# Recognition of a bacterial globin domain by a helical minibinder

The target was a globin domain-containing protein from the Hyphomonadaceae.

Target sequence: MTSSDQIMHSLERFGALCADPAPLIYQRLFAQHPEFEDLFAMDSDGGVRGSMLTTCFECIIGLAEGSQLPRFELQSARLSHQGYGVPEARLDDMFTIIRDTCRDTLAGEWTPAMDTAWAEILSEIASMNHAPA

Starting binder, an 88-residue miniprotein: GKIREKIDRLAELFGQIQVVSAKRDAAIQAEAKAKKRQRDSGNYDPESENGKIIKTANEDLAAPRVERATLTRQFDATYAELMALLAQ

Co-folded model of the target and the binder:
């Protein structure tokens, strides 16, 4: 199976095992970064958290499939976050938390091949932090 | 020239993708809100108000997702064409 196949399979299994991943992912995010809870203070109904998470999943899938679009979308998101003083490394943390939540949910189904494929995606996302204008 | 035309097309496609993504986001946010109300209430009946909202949101996602996928393929194809021109 290719790295793309590993990402897609892990996400298919994650979706099958966890009908609603948002609580798990944001609970982990806020435990690691309590300061982010204030950023979502006005999102009392959870809508923004839902759409942000879906955008993150779409970025991961696009990168796995070799699309160039996620690079432009991530650049746009980073420029928006700079206006609020959020370090670029914190955006990478969201993707790491998604990987960790997926891995924990899959448990015994998680394979070394999945681990390698996800590490490649996270490394690709991190490398985009070093692309100056 | 040809390079400028590809750059302009990429910008146009990116804008169209953002518009379609906003439509998708509205449906996703409606779904997420209803799911949160289900969790808060403990009522997961698919025939309840929240269950119906989730069903409608999922139906509303189909067209924007297909459109977004089509635009993404066009973006990536245009990007590849630009890279080929720059390699000459």
């Amino acid at each position: 199976m290719t790295s793309s196949d590993q990402i897609m399979h892990s996400l298919e299994r994650f979706g099958a095992l966890c009908a609603d991943p948002a609580p798990l992912i944001y609970q982990r995010l806020f435990a690691q970064h309590p300061e982010f809870e204030d950023l979502f203070a006005m999102d009392s109904d959870g809508g923004v958290r839902g759409s942000m998470l879906t955008t993150c999943f779409e970025c991961i899938i696009g990168l796995a499939e070799g699309s160039q679009l996620p690079r432009f979308e991530l650049q746009s998101a980073r420029l928006s976050h700079q206006g609020y003083g959020v370090p670029e490394a914190r955006l990478d943390d969201m993707f790491t938390i998604i990987r960790d939540t997926c891995r924990d949910t899959l448990a015994g189904e998680w394979t070394p091949a999945m681990d390698t494929a996800w590490a490649e995606i996270l490394s690709e996302i991190a490398s985009m932090n070093h692309a100056p204008a | 020239g040809k390079i400028r035309e590809k750059i302009d097309r990429l910008a146009e496609l990116f804008g169209q993708i953002q518009v379609v993504s906003a439509k998708r986001d509205a449906a996703i946010q409606a779904e997420a809100k209803a799911k949160k109300r289900q969790r808060d209430s403990g009522n997961y009946d698919p025939e309840s108000e929240n269950g119906k909202i989730i069903k409608t949101a999922n139906e509303d996602l189909a067209a924007p997702r297909v459109e977004r996928a089509t635009l993404t393929r066009q973006f990536d194809a245009t990007y590849a064409e630009l890279m080929a021109l720059l390699a000459q």

The site had two parts. One ran from a loop bearing target S44 and D45 along a helix bearing G47, S51, T54 and E58. The other comprised target S67, Q68, the hydrophobic pair L69 and F72, and E73. The binder faced both with its helices 1 and 2.

All structures and effects described here came from computational prediction, and none was measured. Each design was compared with the parent sequence, the best one up to that point.

## Design 1

F14→K + Q29→S + R39→Y was predicted to destabilize the complex severely. In the parent, binder F14 lay against target L69, F72 and E73, binder Q29 hydrogen-bonded to target S51, and binder R39 paired with target D20. Lysine put a charge where a hydrophobic ring had been, serine shortened the polar reach, and tyrosine could not form a salt bridge. No reliable binding geometry emerged, and the three effects could not be separated.

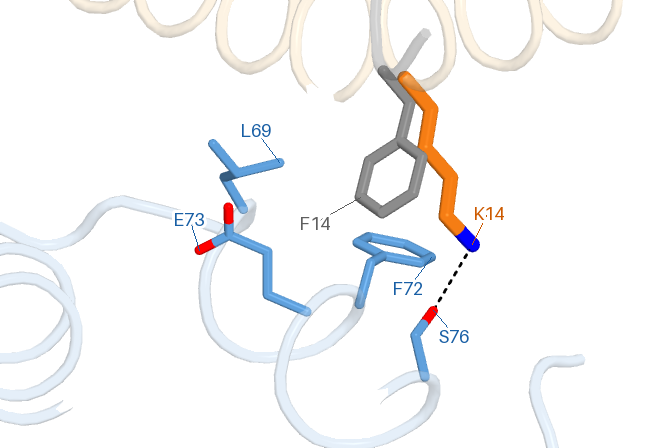
Binder F14→K beside target L69, F72, E73 and S76, with the old side chain gray, the new one orange and target residues blue. In every panel, a dashed line is a polar contact in that particular model; only those that persist from model to model count as bonds in the text.

## Design 2

I28→L + Q29→T + R68→N came out behind in the prediction. Leucine kept isoleucine's contacts with target S51 and T54. Threonine still touched target G47 but lost the hydrogen bond to S51, and the short, neutral asparagine gave up arginine's salt bridges to target E58 and E73. These polar losses were the likelier cause.

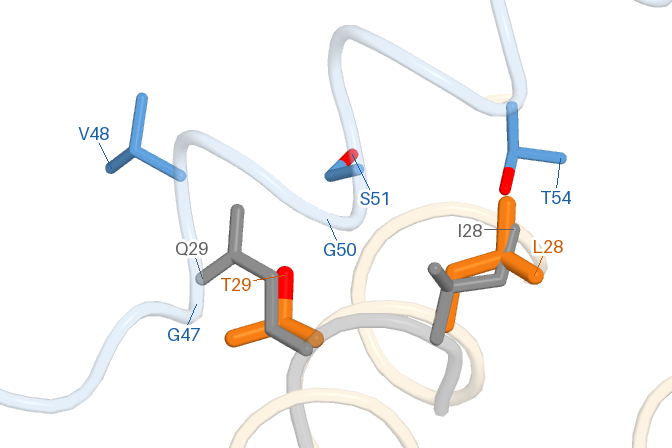
Binder Q29→T and I28→L near target G47, S51 and T54.

## Design 3

F14→Q + R24→M + I28→M left predicted stability essentially unchanged, and the parent was kept. Glutamine only grazed target F72, and M24 lost arginine's salt bridge to target E58, while M28 still rested on target S51 and T54. The hydrogen bond to S51 passed from binder Q29 to D25, and binder Q29 and A32 gained contacts with target V48 and G50, respectively. This readjustment may have offset the losses.

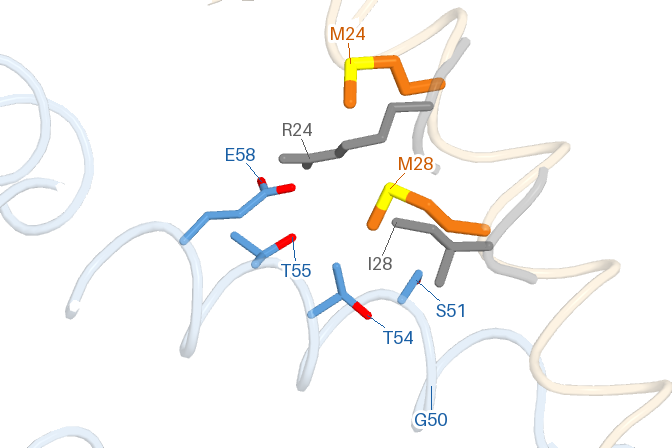
Binder I28→M and R24→M near target S51, T54 and E58.

## Design 4

F14→W + Q29→N + R68→E fell far behind in the prediction, with no dependable placement of the binder. Glutamate brought a negative charge to the position that had bridged target E58 and E73, making repulsion plausible. Tryptophan also needed more room beside target L69 and F72, and asparagine had less reach toward target S51.

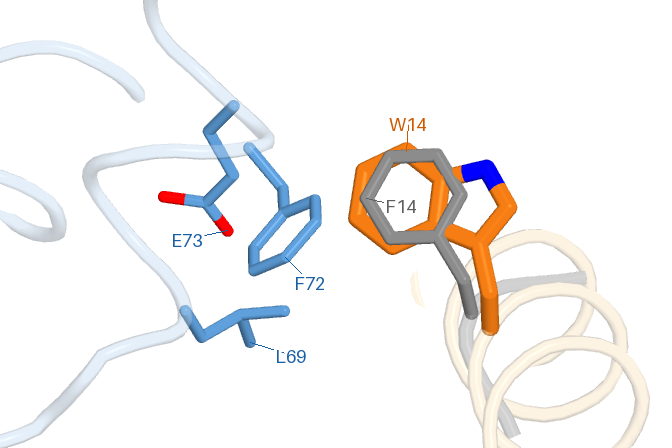
Binder F14→W beside target L69, F72 and E73.

## Design 5

A large destabilization was predicted for Q29→I + T72→Y + D76→H. In the parent, binder T72 touched target L69, and binder D76 hydrogen-bonded to target S67 and the backbone of Q68. Rings at these helix 2 positions may have crowded the target, while isoleucine could not hydrogen-bond to target S51. The complex was too uncertain to test either idea.

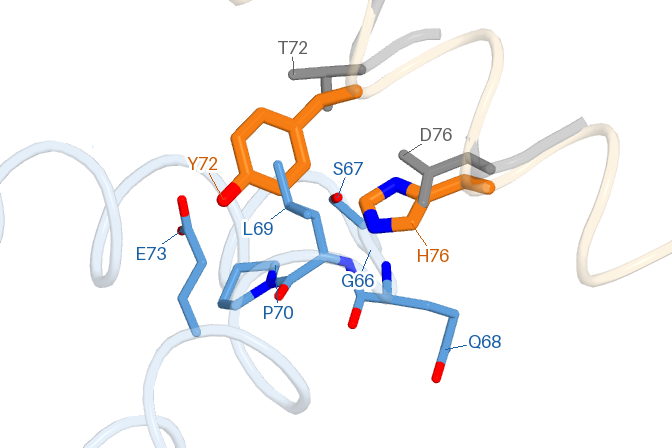
Binder D76→H and T72→Y laid onto the parent's pose, near target S67, Q68 and L69.

## Design 6

Q29→L + R65→K + F75→Y also came out far behind in the prediction. Binder R65 had only brushed target T54, and lysine preserved its charge. More likely liabilities were leucine's inability to hydrogen-bond to target S51 and the hydroxyl added to a ring lying on target L69 and F72, since burying an unpaired hydroxyl is costly. No trustworthy arrangement was found.

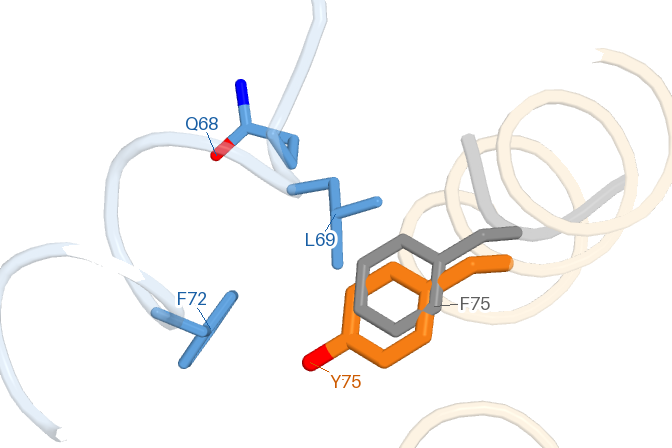
Binder F75→Y beside target Q68, L69 and F72.

## Design 7

Q29→N + D76→H + Y79→N was predicted to destabilize the complex strongly. Asparagine offered much less surface than the tyrosine that had covered target Q68 and F72. The other mutations altered the binder's hydrogen-bonding partners for target S51, S67 and Q68. Both parts of the site were thus affected, and the binder's position was left unresolved.

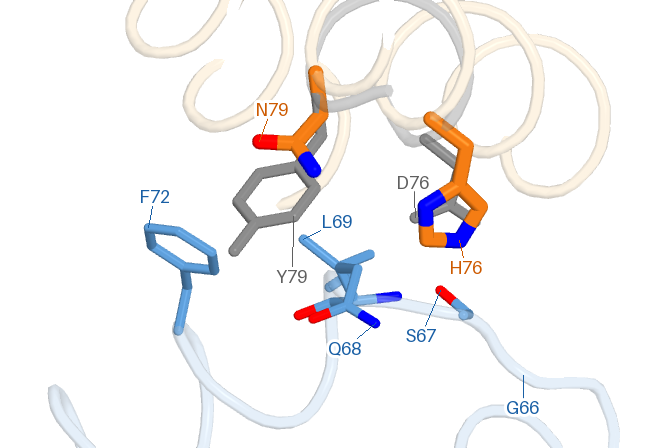
Binder D76→H and Y79→N laid onto the parent's pose, near target S67, Q68 and F72.

## Design 8

K33→R + R37→E + Y79→H came out ahead in the prediction and became the parent sequence. Histidine kept tyrosine's contacts with target Q68 and F72 using a smaller ring. Binder R33 only skimmed target D45, where lysine had formed a salt bridge, and position 37 made no lasting contact before or after.

Elsewhere, binder R24, I28 and A32 gained contacts with target T54, G50 and D45, respectively, while binder R39 left target D20 and P23, and Q29 lost its packing against target S51. A better seating of helix 1 may have outweighed the lost salt bridges, but no single mutation could be credited.

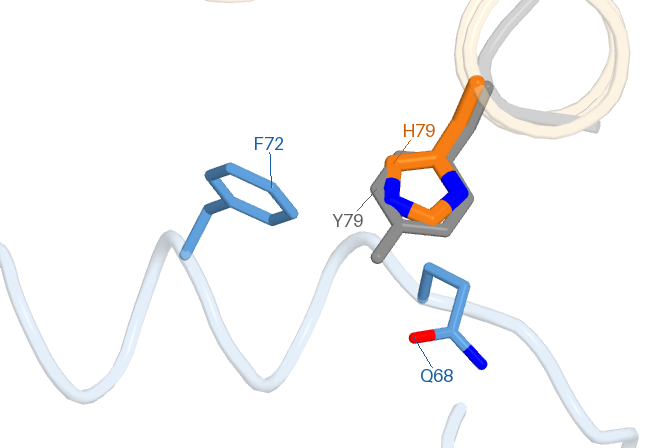
Binder Y79→H beside target Q68 and F72.

## Design 9

R24→A + A32→K + R68→T trailed the new parent by a wide margin in the prediction and gave no credible binding geometry. Both arginines had paired with target E58, with R24 also hydrogen-bonding to target T55 and R68 reaching target E73. Their removal probably left this acidic patch without partners. Lysine might have paired with target D45, but was much bulkier than the alanine that had sat against it.

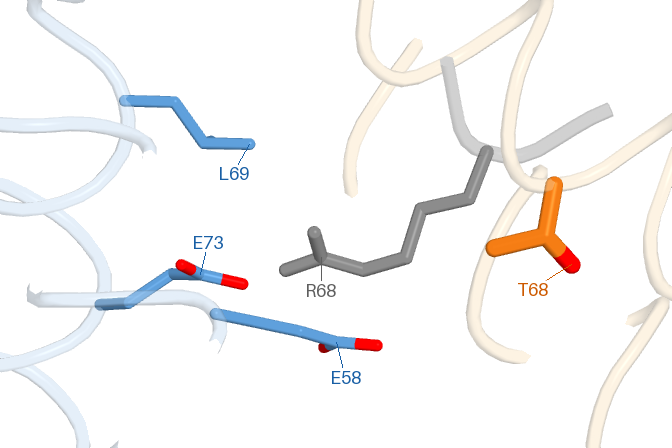
Binder R68→T laid onto the parent's pose, near target E58, L69 and E73.

## Design 10

D45→G + K52→R + P64→L was predicted to stabilize the complex, and all three mutations were carried forward. None of these binder positions engaged the target before or after, so contacts did not explain the gain. An effect on the binder's own fold was possible: glycine gives a loop more freedom, and leucine restores a helical backbone hydrogen bond that proline cannot donate.

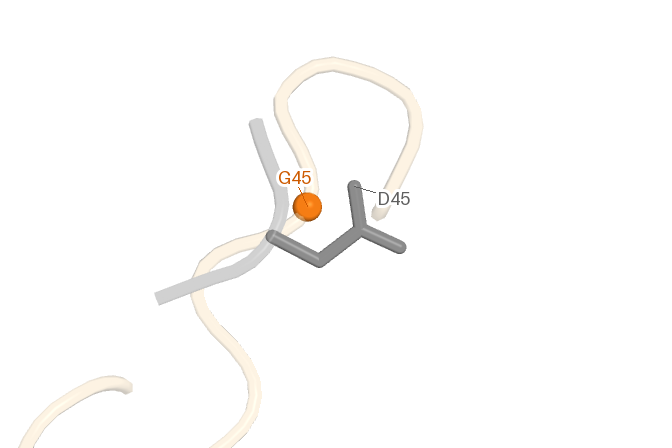
Binder D45→G, with no target residue close enough to be drawn.

## Design 11

With D25→Q + A32→H + T72→N, the binder came out far behind in the prediction. Glutamine kept aspartate's contact with target S51, while histidine lay against target G46 and G47 instead of D45. Asparagine stayed on target L69 and added a hydrogen bond to S67, and binder D76 gained one to the L69 backbone. However, binder R24 lost its packing on target T54 and E58 and its hydrogen bond to T55. The larger side chains may have displaced helix 1, at a cost the new bonds did not repay.

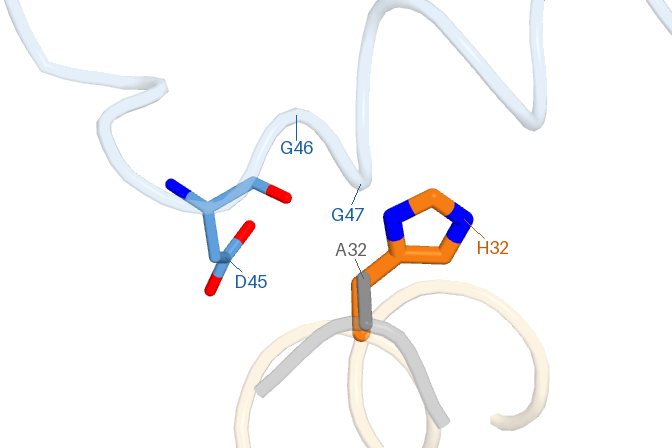
Binder A32→H beside target D45, G46 and G47.

## Design 12

R24→A + Q29→F + F75→W was predicted to destabilize the complex greatly. Alanine could not reach target T55 and E58 as arginine had, and phenylalanine could not hydrogen-bond to target S51. Tryptophan may also have been too large for the space beside target L69 and F72. The new contacts could not be reliably modelled.

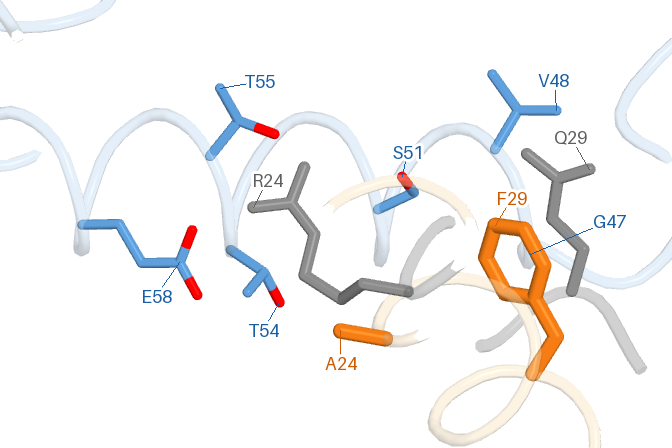
Binder Q29→F and R24→A near target G47, S51, T55 and E58.

## Design 13

K35→M + D40→E + L61→M finished about level with the parent in the prediction and was not adopted. None of these binder positions held a steady contact in either form. Binder R24 lost some packing against target E58, with no evident cost.

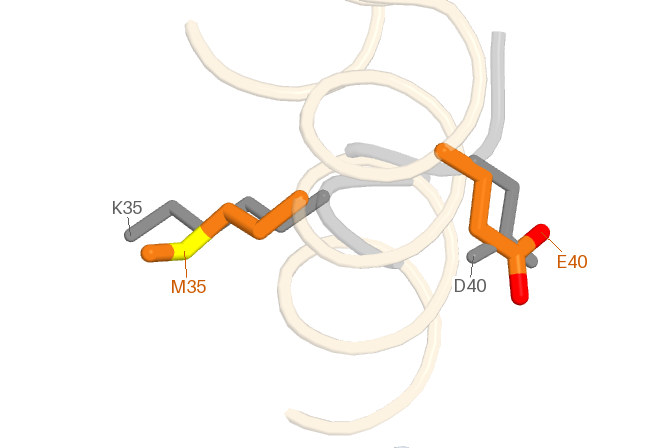
Binder K35→M and D40→E, with no target residue close enough to be drawn.

## Design 14

Q29→F + R33→K + H79→Y came out well behind in the prediction, by a large margin. Phenylalanine lay against target V48 and M52, giving up glutamine's contact with G47 and hydrogen bond to S51, and binder D25 also left S51. The restored tyrosine still covered target Q68 and F72, but the restored lysine did not regain target D45. A ring at position 29 may have pushed helix 1 off S51, although undoing two mutations from design 8 could also have contributed.

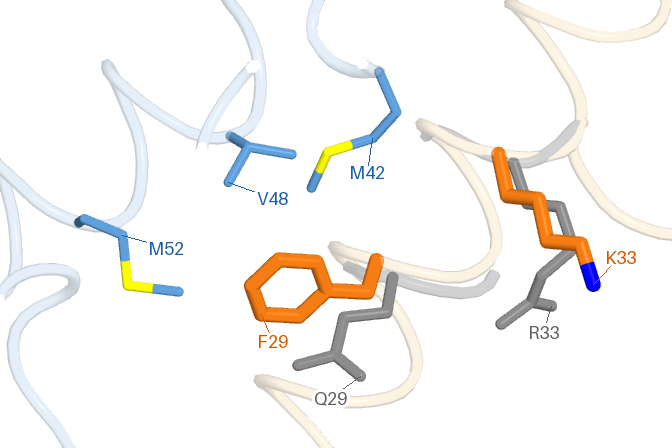
Binder Q29→F and R33→K near target M42, V48 and M52, with the parent laid onto the new pose.

## Design 15

For F14→E + R24→T + D25→H, the prediction was a sharply destabilized complex. Glutamate only grazed target F72 and S76, and placed a negative charge where phenylalanine had touched target L69 and E73. Threonine lost all of arginine's contacts, although histidine stayed on target S51 and hydrogen-bonded to T55. Design 3 had tolerated neutral, longer-reaching replacements in Q14 and M24, which suggested that charge at position 14 or shortness at 24 mattered, unless H25 was responsible.

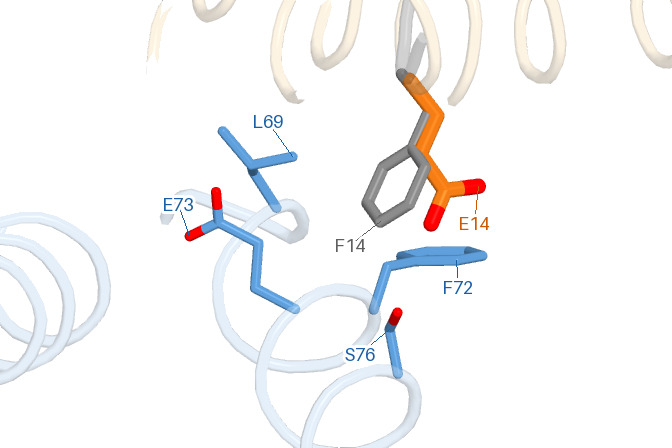
Binder F14→E beside target L69, F72, E73 and S76.

## Design 16

I17→L + R68→S + F75→Y landed far behind in the prediction, without a well-defined complex. Leucine changed the branching of a side chain that had touched target L69, and tyrosine added a hydroxyl near the same hydrophobic patch. Serine could not bridge target E58 and E73, a likely major loss given the other designs lacking binder R68.

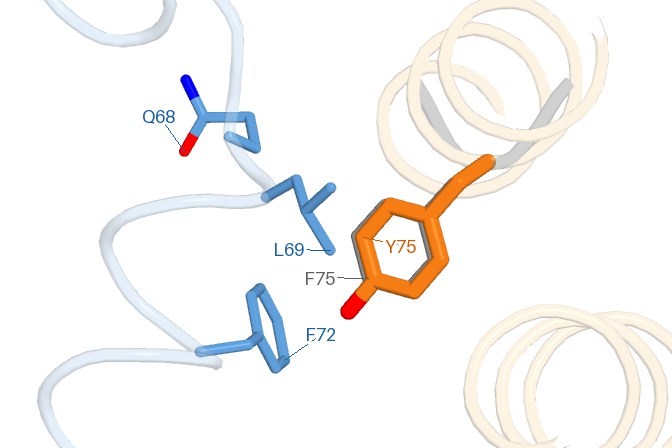
Binder F75→Y laid onto the parent's pose, near target Q68, L69 and F72.

## Design 17

E5→Q + E37→K + N58→Q made little difference to predicted stability, and the parent was retained. These binder positions had no persistent target contacts before or after. The charge reversal at position 37 hinted that E37 had not driven the gain in design 8.

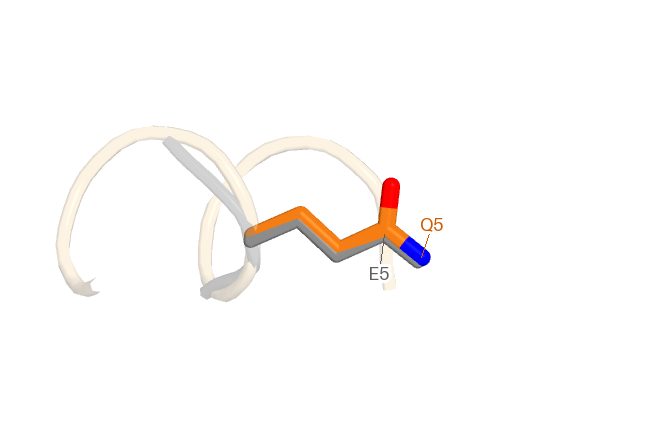
Binder E5→Q, with no target residue close enough to be drawn.

## The resulting complex

The best sequence was design 10, carrying K33→R + R37→E + D45→G + K52→R + P64→L + Y79→H. It came out far ahead of the starting binder in the prediction, with a confidently modelled interface.

Final sequence: GKIREKIDRLAELFGQIQVVSAKRDAAIQAEARAKKEQRDSGNYGPESENGRIIKTANEDLAALRVERATLTRQFDATHAELMALLAQ

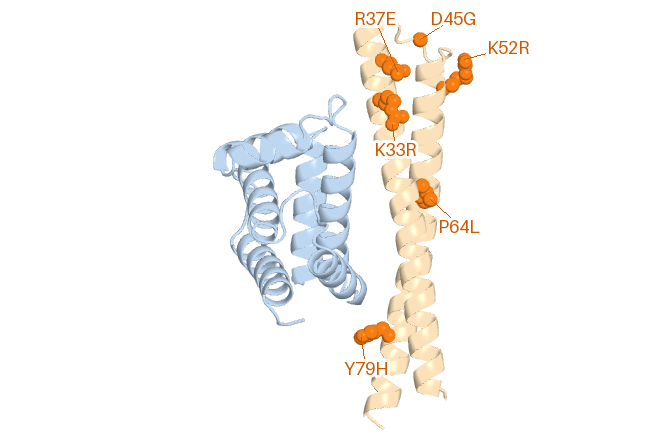
The whole final complex, with the target pale blue, the binder pale orange and side chains differing from the start as orange spheres.

## What the target asked of a binder

Because mutations came in groups, the preferences at individual positions remained inferences. The predictions favored a long, positive side chain at binder position 68, where arginine spanned target E58 and E73; every design replacing it fell behind. Binder R24 reinforced this patch. Methionine was tolerated there in one combination, whereas alanine and threonine appeared only in much poorer designs.

Over target L69 and F72, the predictions favored binder F14, I17, T72 and F75, with a ring such as histidine at position 79. Glutamine was tolerated at 14 in one design, but charged residues or tryptophan there, and tyrosine or tryptophan at 75, accompanied large predicted losses. Beside this patch, binder D76 supplied hydrogen bonds to target S67 and the Q68 backbone.

Along target G47 to T54, the favored set was binder D25, an isoleucine or methionine at 28, Q29 for its hydrogen bond to target S51, and a small A32 against the loop, which binder K36 also touched. The predictions argued against replacing Q29, enlarging positions 25, 32, 72 or 76, and counting on new hydrogen bonds to make up for lost packing.